Student: The target is peptide-methionine (R)-S-oxide reductase from the Parcubacteria group.

Target sequence: MKKDEELSPDLRRVAREGGTETPGSGKYLHEKAKGMYHCAVCGAELFSSETKFDSGTGWPSFTEPVNLEQIELRDDSSEGMQRTEIRCKNCGAHLGHVFNDLPDGKAGKRYCINSVCLDLEKKD

Starting nanobody sequence: EVQLVESGGGLVQPGRSLTLSCAASGFTFRSYYMGWYRQAPGKQRELVAAIGGSDTNYADSVKGRFTISRDNAKNSIYLQMNSLRPEDTALYYCAATPFSSMLHYWGQGTQVTVSS

Predicted starting complex, target first:
């Protein structure tokens, strides 16, 4: 687990301060390599490339985490908005938000994640 | 409530320019990312350009040709589109996204058609 002083300014702003990276800026937005996405703060396995999809929103999106026990979902209606925050359960890093808006009426959730909070361990 | 009204679309010949505008209301403008997205027939909506405070991002296909700008005093963003190509033909949407959330608010779109 990285200490807060070891976090880049962008990672700290998002993971510890709850910010959001600018749409389209993320290093993994168009990433197609197979592998496992780890928490950039603590190294926990969070998402598989197999559930990653292009949502057209400007951030990486996943249909499910690899393990629900590795994430914490928090309802947050502050500021007059209905939203569900995703945090890494191991280290508390803010990761992004989850929505119930999968295309074509599919049931399930879209896990919308800041690239800066992820490190991809590529397979092959 | 949140309202985004695009304007400036039209039919133009290849190589010509257009400026799109989006007027925003119903939120604290300076606290939102703003952006332009586009959707061609049969394709998924894609990001064209986004702007935060001073940060800008562009799709590779438009870098060097399109410029996004924002005017906080007028609650507006603009897309200067130069050297237009037939593949730029699409419905262009203005989008607003709070700095604190990943939730997009969308306009109704303005059509840009690039054809001889």
């Amino acid at each position: 687990m990285k200490k807060d002083e070891e976090l880049s300014p962008d990672l700290r702003r998002v993971a510890r301060e709850g910010g959001t990276e600018t749409p389209g800026s993320g290093k993994y937005l168009h990433e197609k390599a197979k592998g496992m996405y780890h928490c950039a703060v603590c190294g926990a396995e969070l998402f598989s490339s197999e559930t990653k999809f292009d949502s057209g929103t400007g951030w990486p999106s996943f249909t499910e985490p690899v393990n629900l026990e590795q994430i914490e979902l928090r309802d947050d209606s502050s500021e007059g908005m209905q939203r569900t925050e995703i945090r890494c359960k191991n280290c508390g890093a803010h990761l992004g938000h989850v929505f119930n808006d999968l295309p074509d009426g599919k049931a399930g959730k879209r896990y919308c994640i800041n690239s800066v909070c992820l490190d991809l361990e590529k397979k092959d | 409530e949140v309202q985004l009204v695009e304007s400036g679309g039209g039919l133009v010949q290849p190589g010509r320019s257009l400026t799109l505008s989006c007027a925003a209301s119903g939120f604290t403008f300076r606290s939102y990312y703003m952006g332009w997205y586009r959707q061609a027939p049969g394709k998924q909506r894609e990001l064209v350009a986004a702007i935060g405070g001073s940060d800008t991002n562009y799709a590779d296909s438009v870098k060097g040709r399109f410029t996004i700008s924002r005017d906080n005093a007028k609650n507006s963003i603009y897309l200067q589109m130069n050297s237009l190509r037939p593949e730029d033909t699409a419905l262009y949407y203005c989008a607003a996204t709070p700095f604190s959330s990943m939730l997009h608010y969308w306009g109704q779109g303005t059509q840009v058609t690039v054809s001889s």

All structures and binding effects here are predicted by computation, not measured in a laboratory.

Could Y33K give the binder a tighter hold on the target?

Tutor: No, the predicted hold is far looser. Y33, in CDR1, hydrogen-bonds to the backbone of target T20 and lies against the loop from T20 to P23. With lysine, the binder cannot be placed reliably, so its new contacts are unknown. A flexible, charged chain is probably a poor substitute for the ring. The starting design remains our template.

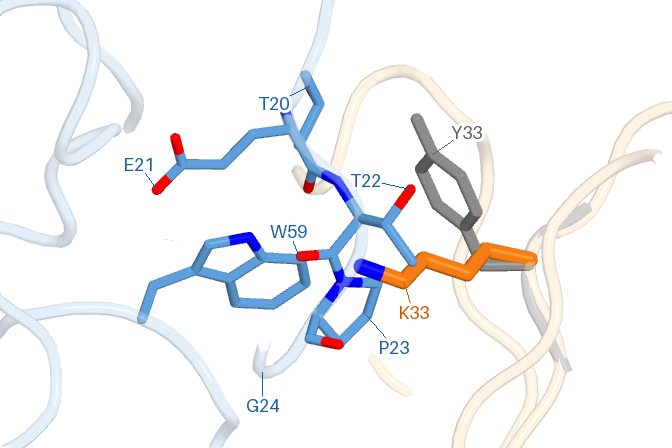
Y33K is laid onto the earlier design's pose, with the old side chain gray, the new one orange, and target residues T20 to G24 and W59 blue. Only one of the repeated predictions is pictured each time, with dashes for its possible hydrogen bonds; the text goes by what most predictions agree on, which may be fewer bonds.

Student: Does the Y105F variant gain or lose affinity compared with the template?

Tutor: Neither; predicted affinity is about the same. This CDR3 residue only grazes target M81 with or without its hydroxyl, which suggests that the group contributes little. The template keeps Y105.

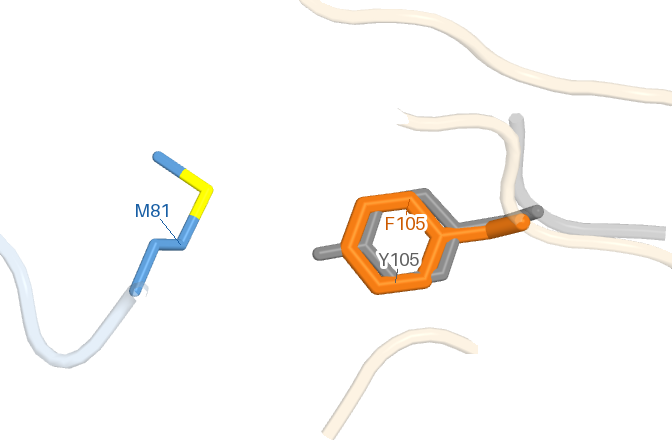
Y105F is shown beside target M81.

Student: What's the verdict on H104L?

Tutor: Favourable: modelled binding improves. In CDR3, H104 hydrogen-bonds to the backbone of target T57 and rests against T57 and W59. Leucine gives up the bond but touches both residues, and binder L47 gains contact with target P23. A nonpolar side chain may suit the surface beside the tryptophan better. H104L joins the template.

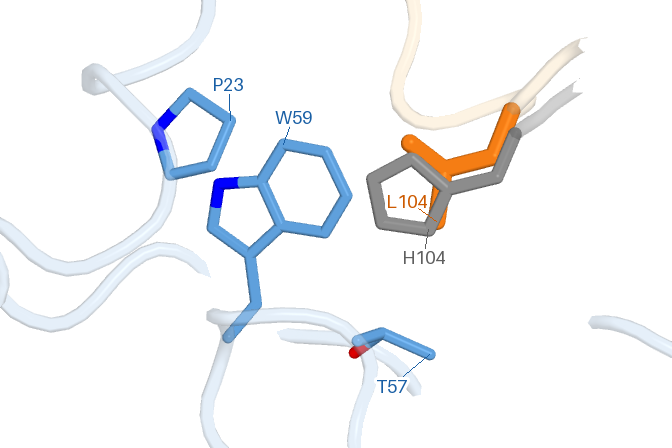
H104L is shown with target P23, T57 and W59.

Student: What's Y33V likely to do to binding?

Tutor: Likely diminish it, according to the prediction. Valine still meets target P23, but loses the hydrogen bond and the packing along T20, E21 and T22. It seems too short to cover that loop, and Y33 stays.

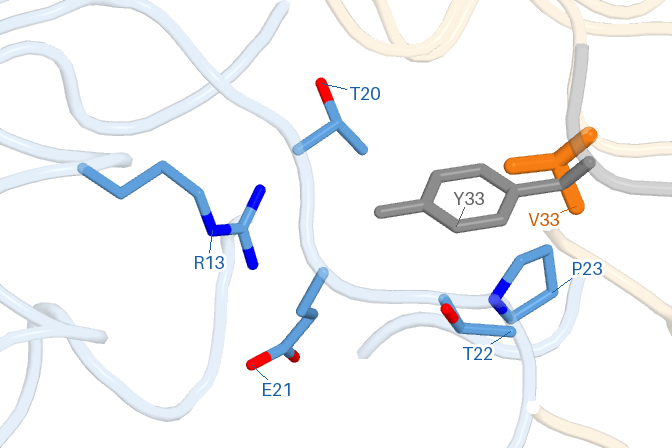
Y33V is shown with target R13 and T20 to P23.

Student: Could Y33G tighten the hold?

Tutor: No, the computed hold is looser. Glycine has no side chain to replace the tyrosine's contacts with target T20 to P23, and makes no lasting contact itself. Binder T97 picks up P23, apparently without making up the loss. The template is unchanged.

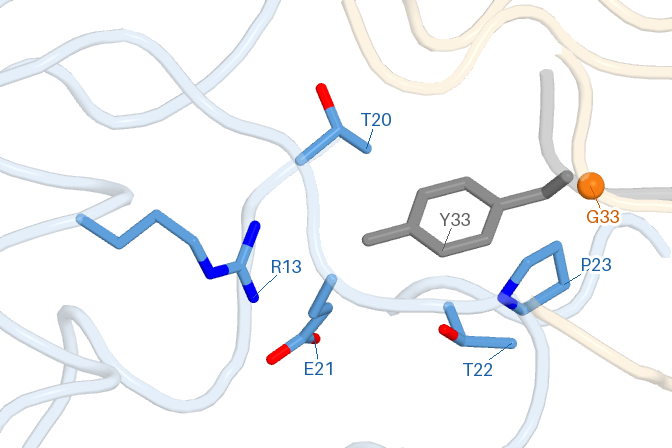
Y33G is shown with target R13 and T20 to P23.

Student: Explain whether M102I gains or loses affinity relative to the template.

Tutor: It loses predicted affinity. M102, in CDR3, nestles among target T20, W59, G96, F99, C112, I113 and N114. The isoleucine variant has no dependable pose, so any explanation is tentative, but branching near the backbone may fit this pocket poorly. M102 stays.

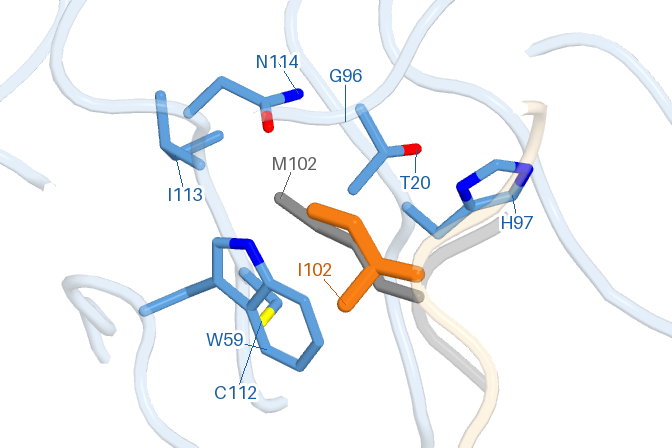
M102I is shown among target residues including T20, W59, G96 and C112.

Student: What's the verdict on L104I?

Tutor: Favourable, with stronger predicted binding. Both isomers sit against target T57 and W59, while binder N57 gains a hydrogen bond to the backbone of target P23. The different branching may let the binder settle more comfortably, though the partners at position 104 stay the same. I104 is carried forward.

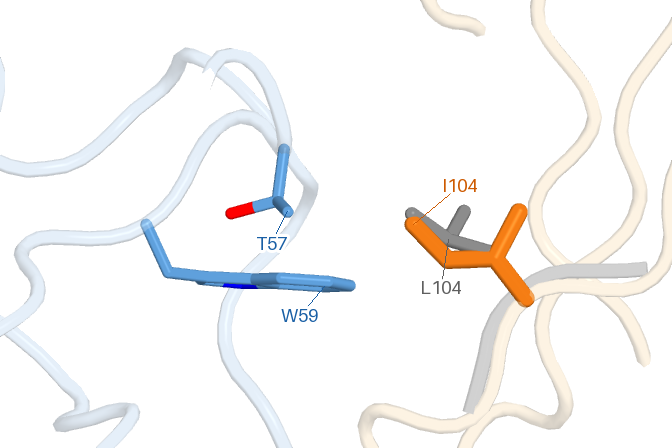
L104I is shown with target T57 and W59.

Student: What's T97M likely to do?

Tutor: Likely nothing much to predicted binding. Binder T97, in CDR3, touches target W59. Methionine keeps that contact and reaches P23 too, but binder N57 loses its bond to the P23 backbone. The changes may offset each other, or both may be minor. The template keeps threonine.

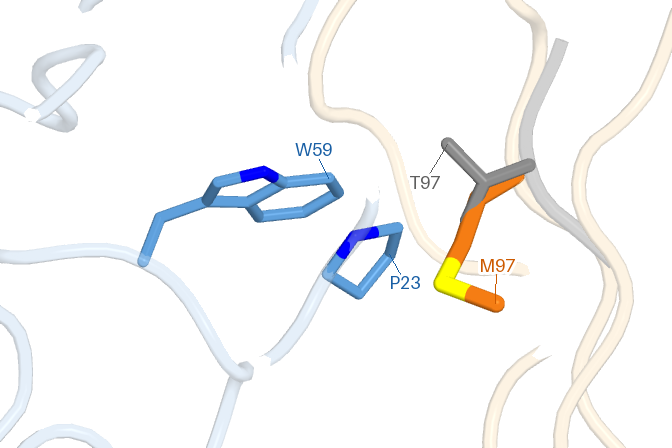
T97M is shown with target P23 and W59.

Student: Could S100D give the binder a tighter hold?

Tutor: No, the modelled hold stays similar. In the template, this CDR3 serine only brushes target G18, T20, E79, M81, R83 and H97. Aspartate forms a salt bridge with R83, while binder P98 loses contact with M81. Pairing charges means stripping away some of their water, which may cancel the benefit. S100 stays.

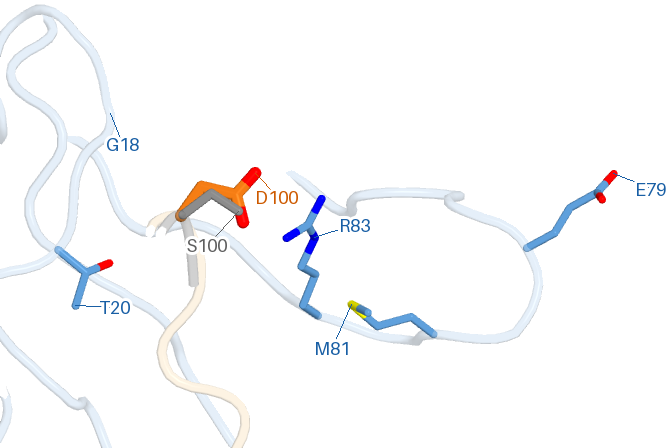
S100D is shown with target G18, T20, E79, M81 and R83.

Student: Does the M102L mutation gain or lose affinity?

Tutor: It loses affinity in the prediction. Leucine retains methionine's contacts with target T20, W59, G96, F99 and C112, but misses I113 and N114. Being hydrophobic seems insufficient here: the pocket appears to prefer methionine's longer, unbranched chain, which the template retains.

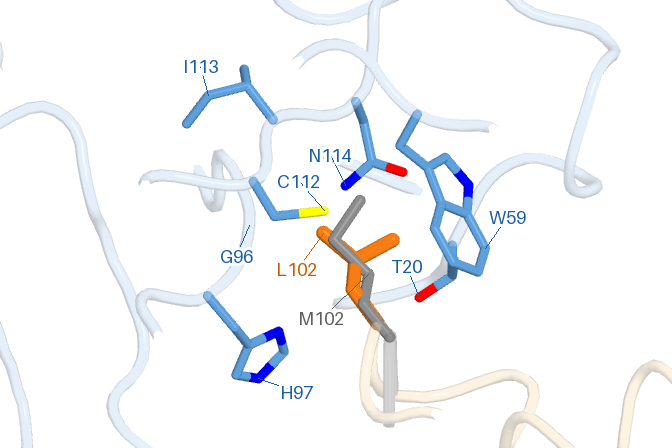
M102L is shown among target residues including W59, C112, I113 and N114.

Student: What's the verdict on S101H?

Tutor: Unfavourable, with weaker computed binding. S101, in CDR3, lightly touches target T20, R83 and H97. Histidine leans against R83 and hydrogen-bonds to it, but binder N57 loses its bond to target P23, and binder P98 comes away from target M81. Each loss is tolerated in an earlier step, so neither is a clear cause; perhaps the larger ring shifts the binder's overall seating. S101 stays.

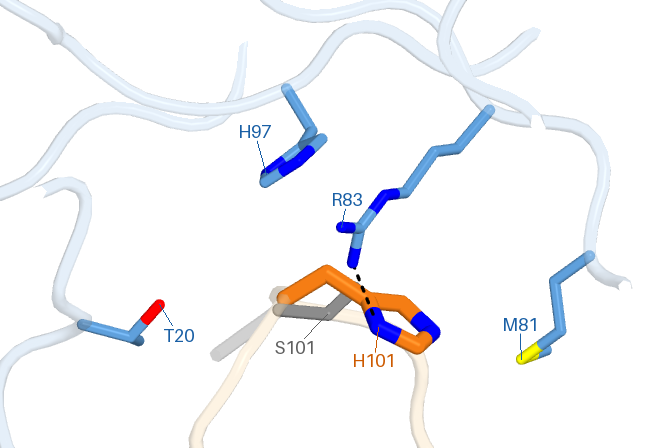
S101H is shown with target T20, M81, R83 and H97.

Student: What's the binder mutation F99R likely to do to binding?

Tutor: Likely enhance it, by the prediction. In the template, this CDR3 phenylalanine only skims target G19 and T20. With arginine, the position makes a backbone-to-backbone hydrogen bond with T20. Since that bond doesn't involve the side chain, the benefit may be indirect, through loop shape or a residue better suited to water. R99 enters the template.

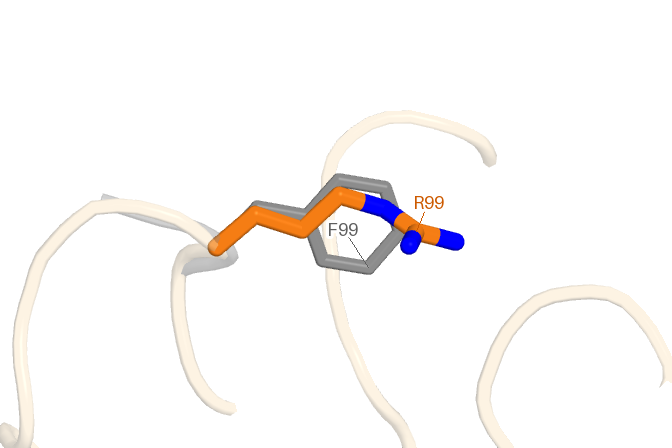
F99R is shown with no target residue close enough to be drawn.

Student: Could M102A tighten the hold?

Tutor: No, a far looser hold is predicted. Alanine touches only target W59, giving up T20, G96, F99 and C112 to N114. Its methyl group presumably leaves most of the pocket empty. The template keeps M102.

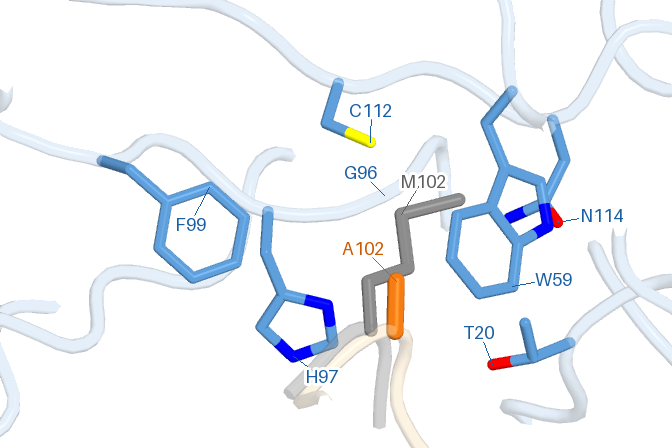
M102A is shown among target residues including T20, W59, F99 and C112.

Student: On the current template, does Y33V gain or lose affinity?

Tutor: It loses a great deal of predicted affinity. Valine again keeps only target P23 from the tyrosine's contacts. This time, binder L47 also loses a backbone bond with target G56, binder A50 leaves target P23, and binder N57 loses its bond to P23. The tyrosine may therefore help seat the surrounding interface, and it stays.

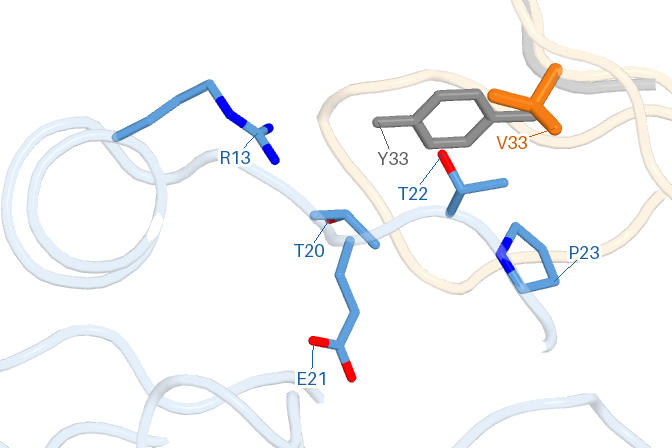
Y33V is shown beside target R13 and T20 to P23.

Student: What's the verdict on N57D?

Tutor: Unfavourable, with much weaker modelled binding. Binder N57, in CDR2, rests on target G24 and S25 and hydrogen-bonds to the P23 backbone. Aspartate keeps the packing but cannot donate that bond. T97M also loses the bond, at no evident cost, so the larger problem may be a negative charge near backbone carbonyl oxygens. N57 stays.

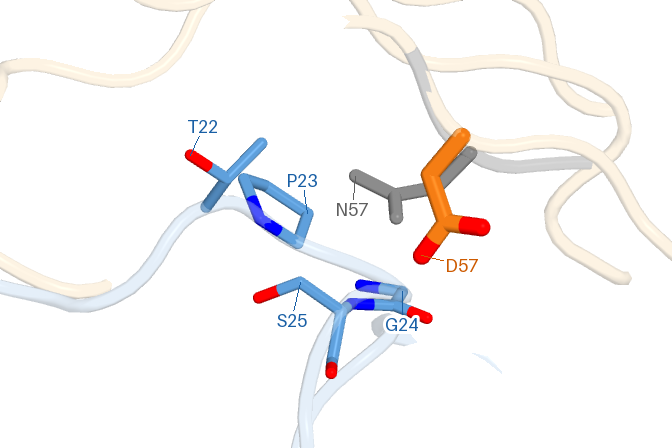
N57D is shown with target T22 to S25.

Student: What's N57Q likely to do?

Tutor: Likely nothing; computed binding is about the same. Glutamine also keeps contact with target G24 and S25 and loses the bond to P23, but it is neutral. That supports the inference that charge matters more here than the bond. The template keeps asparagine.

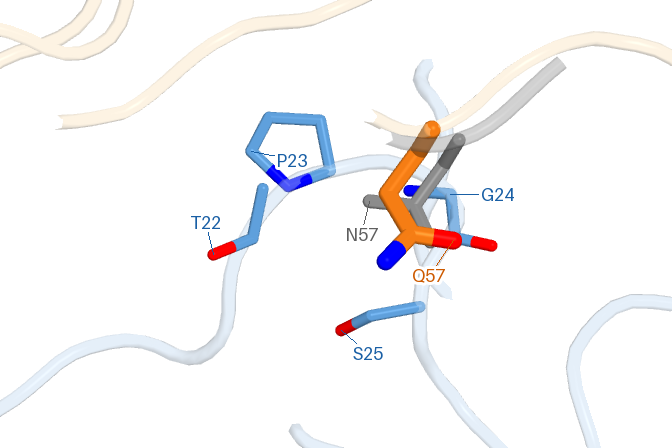
N57Q is shown with target T22 to S25.

Student: Could G53D give the binder a tighter hold?

Tutor: Yes, a tighter hold is predicted. Neither glycine nor aspartate at this CDR2 position makes a persistent contact with the target, so the contacts don't explain the gain. G53D joins the template.

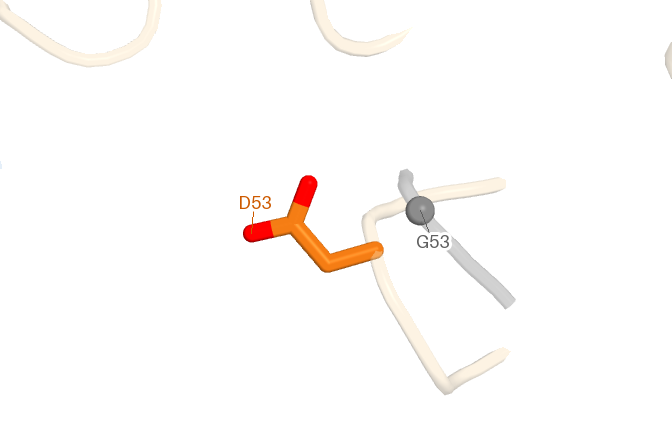
G53D is shown with no target residue near enough to be drawn.

Student: Which design is best overall?

Tutor: The one carrying G53D, F99R and H104I, the last reached by way of leucine. Its predicted binding is far better than the starting design's, and its interface is modelled with confidence.

Its sequence is: EVQLVESGGGLVQPGRSLTLSCAASGFTFRSYYMGWYRQAPGKQRELVAAIGDSDTNYADSVKGRFTISRDNAKNSIYLQMNSLRPEDTALYYCAATPRSSMLIYWGQGTQVTVSS

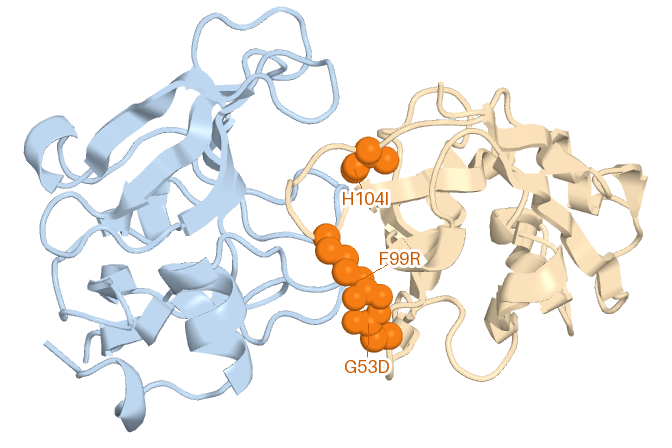
The whole final complex is shown with the target pale blue, the binder pale orange, and the side chains changed by G53D, F99R and H104I as orange spheres.

Student: What does this target want from a binder?

Tutor: The predictions favour methionine at binder position 102, reaching into the pocket lined by target W59, F99 and C112 to N114, and tyrosine at 33, covering target T20 to P23. At binder 104, they favour a nonpolar side chain against target T57 and W59, with isoleucine ahead of leucine and leucine ahead of histidine. At binder 57, they favour a neutral amide beside target G24 and S25. Framework residues Y37, Q44 and L47 also bond to the backbone of the target's D54 to T57 loop, though no step tests them.

Arginine at binder 99 and aspartate at 53 are favoured for less clear reasons. The changes to avoid are lysine or small residues at 33, branched or short ones at 102, a negative charge at 57, and histidine at 101. An added salt bridge or hydrogen bond to target R83 does not by itself ensure better predicted binding, so weigh each new contact against what shifts elsewhere.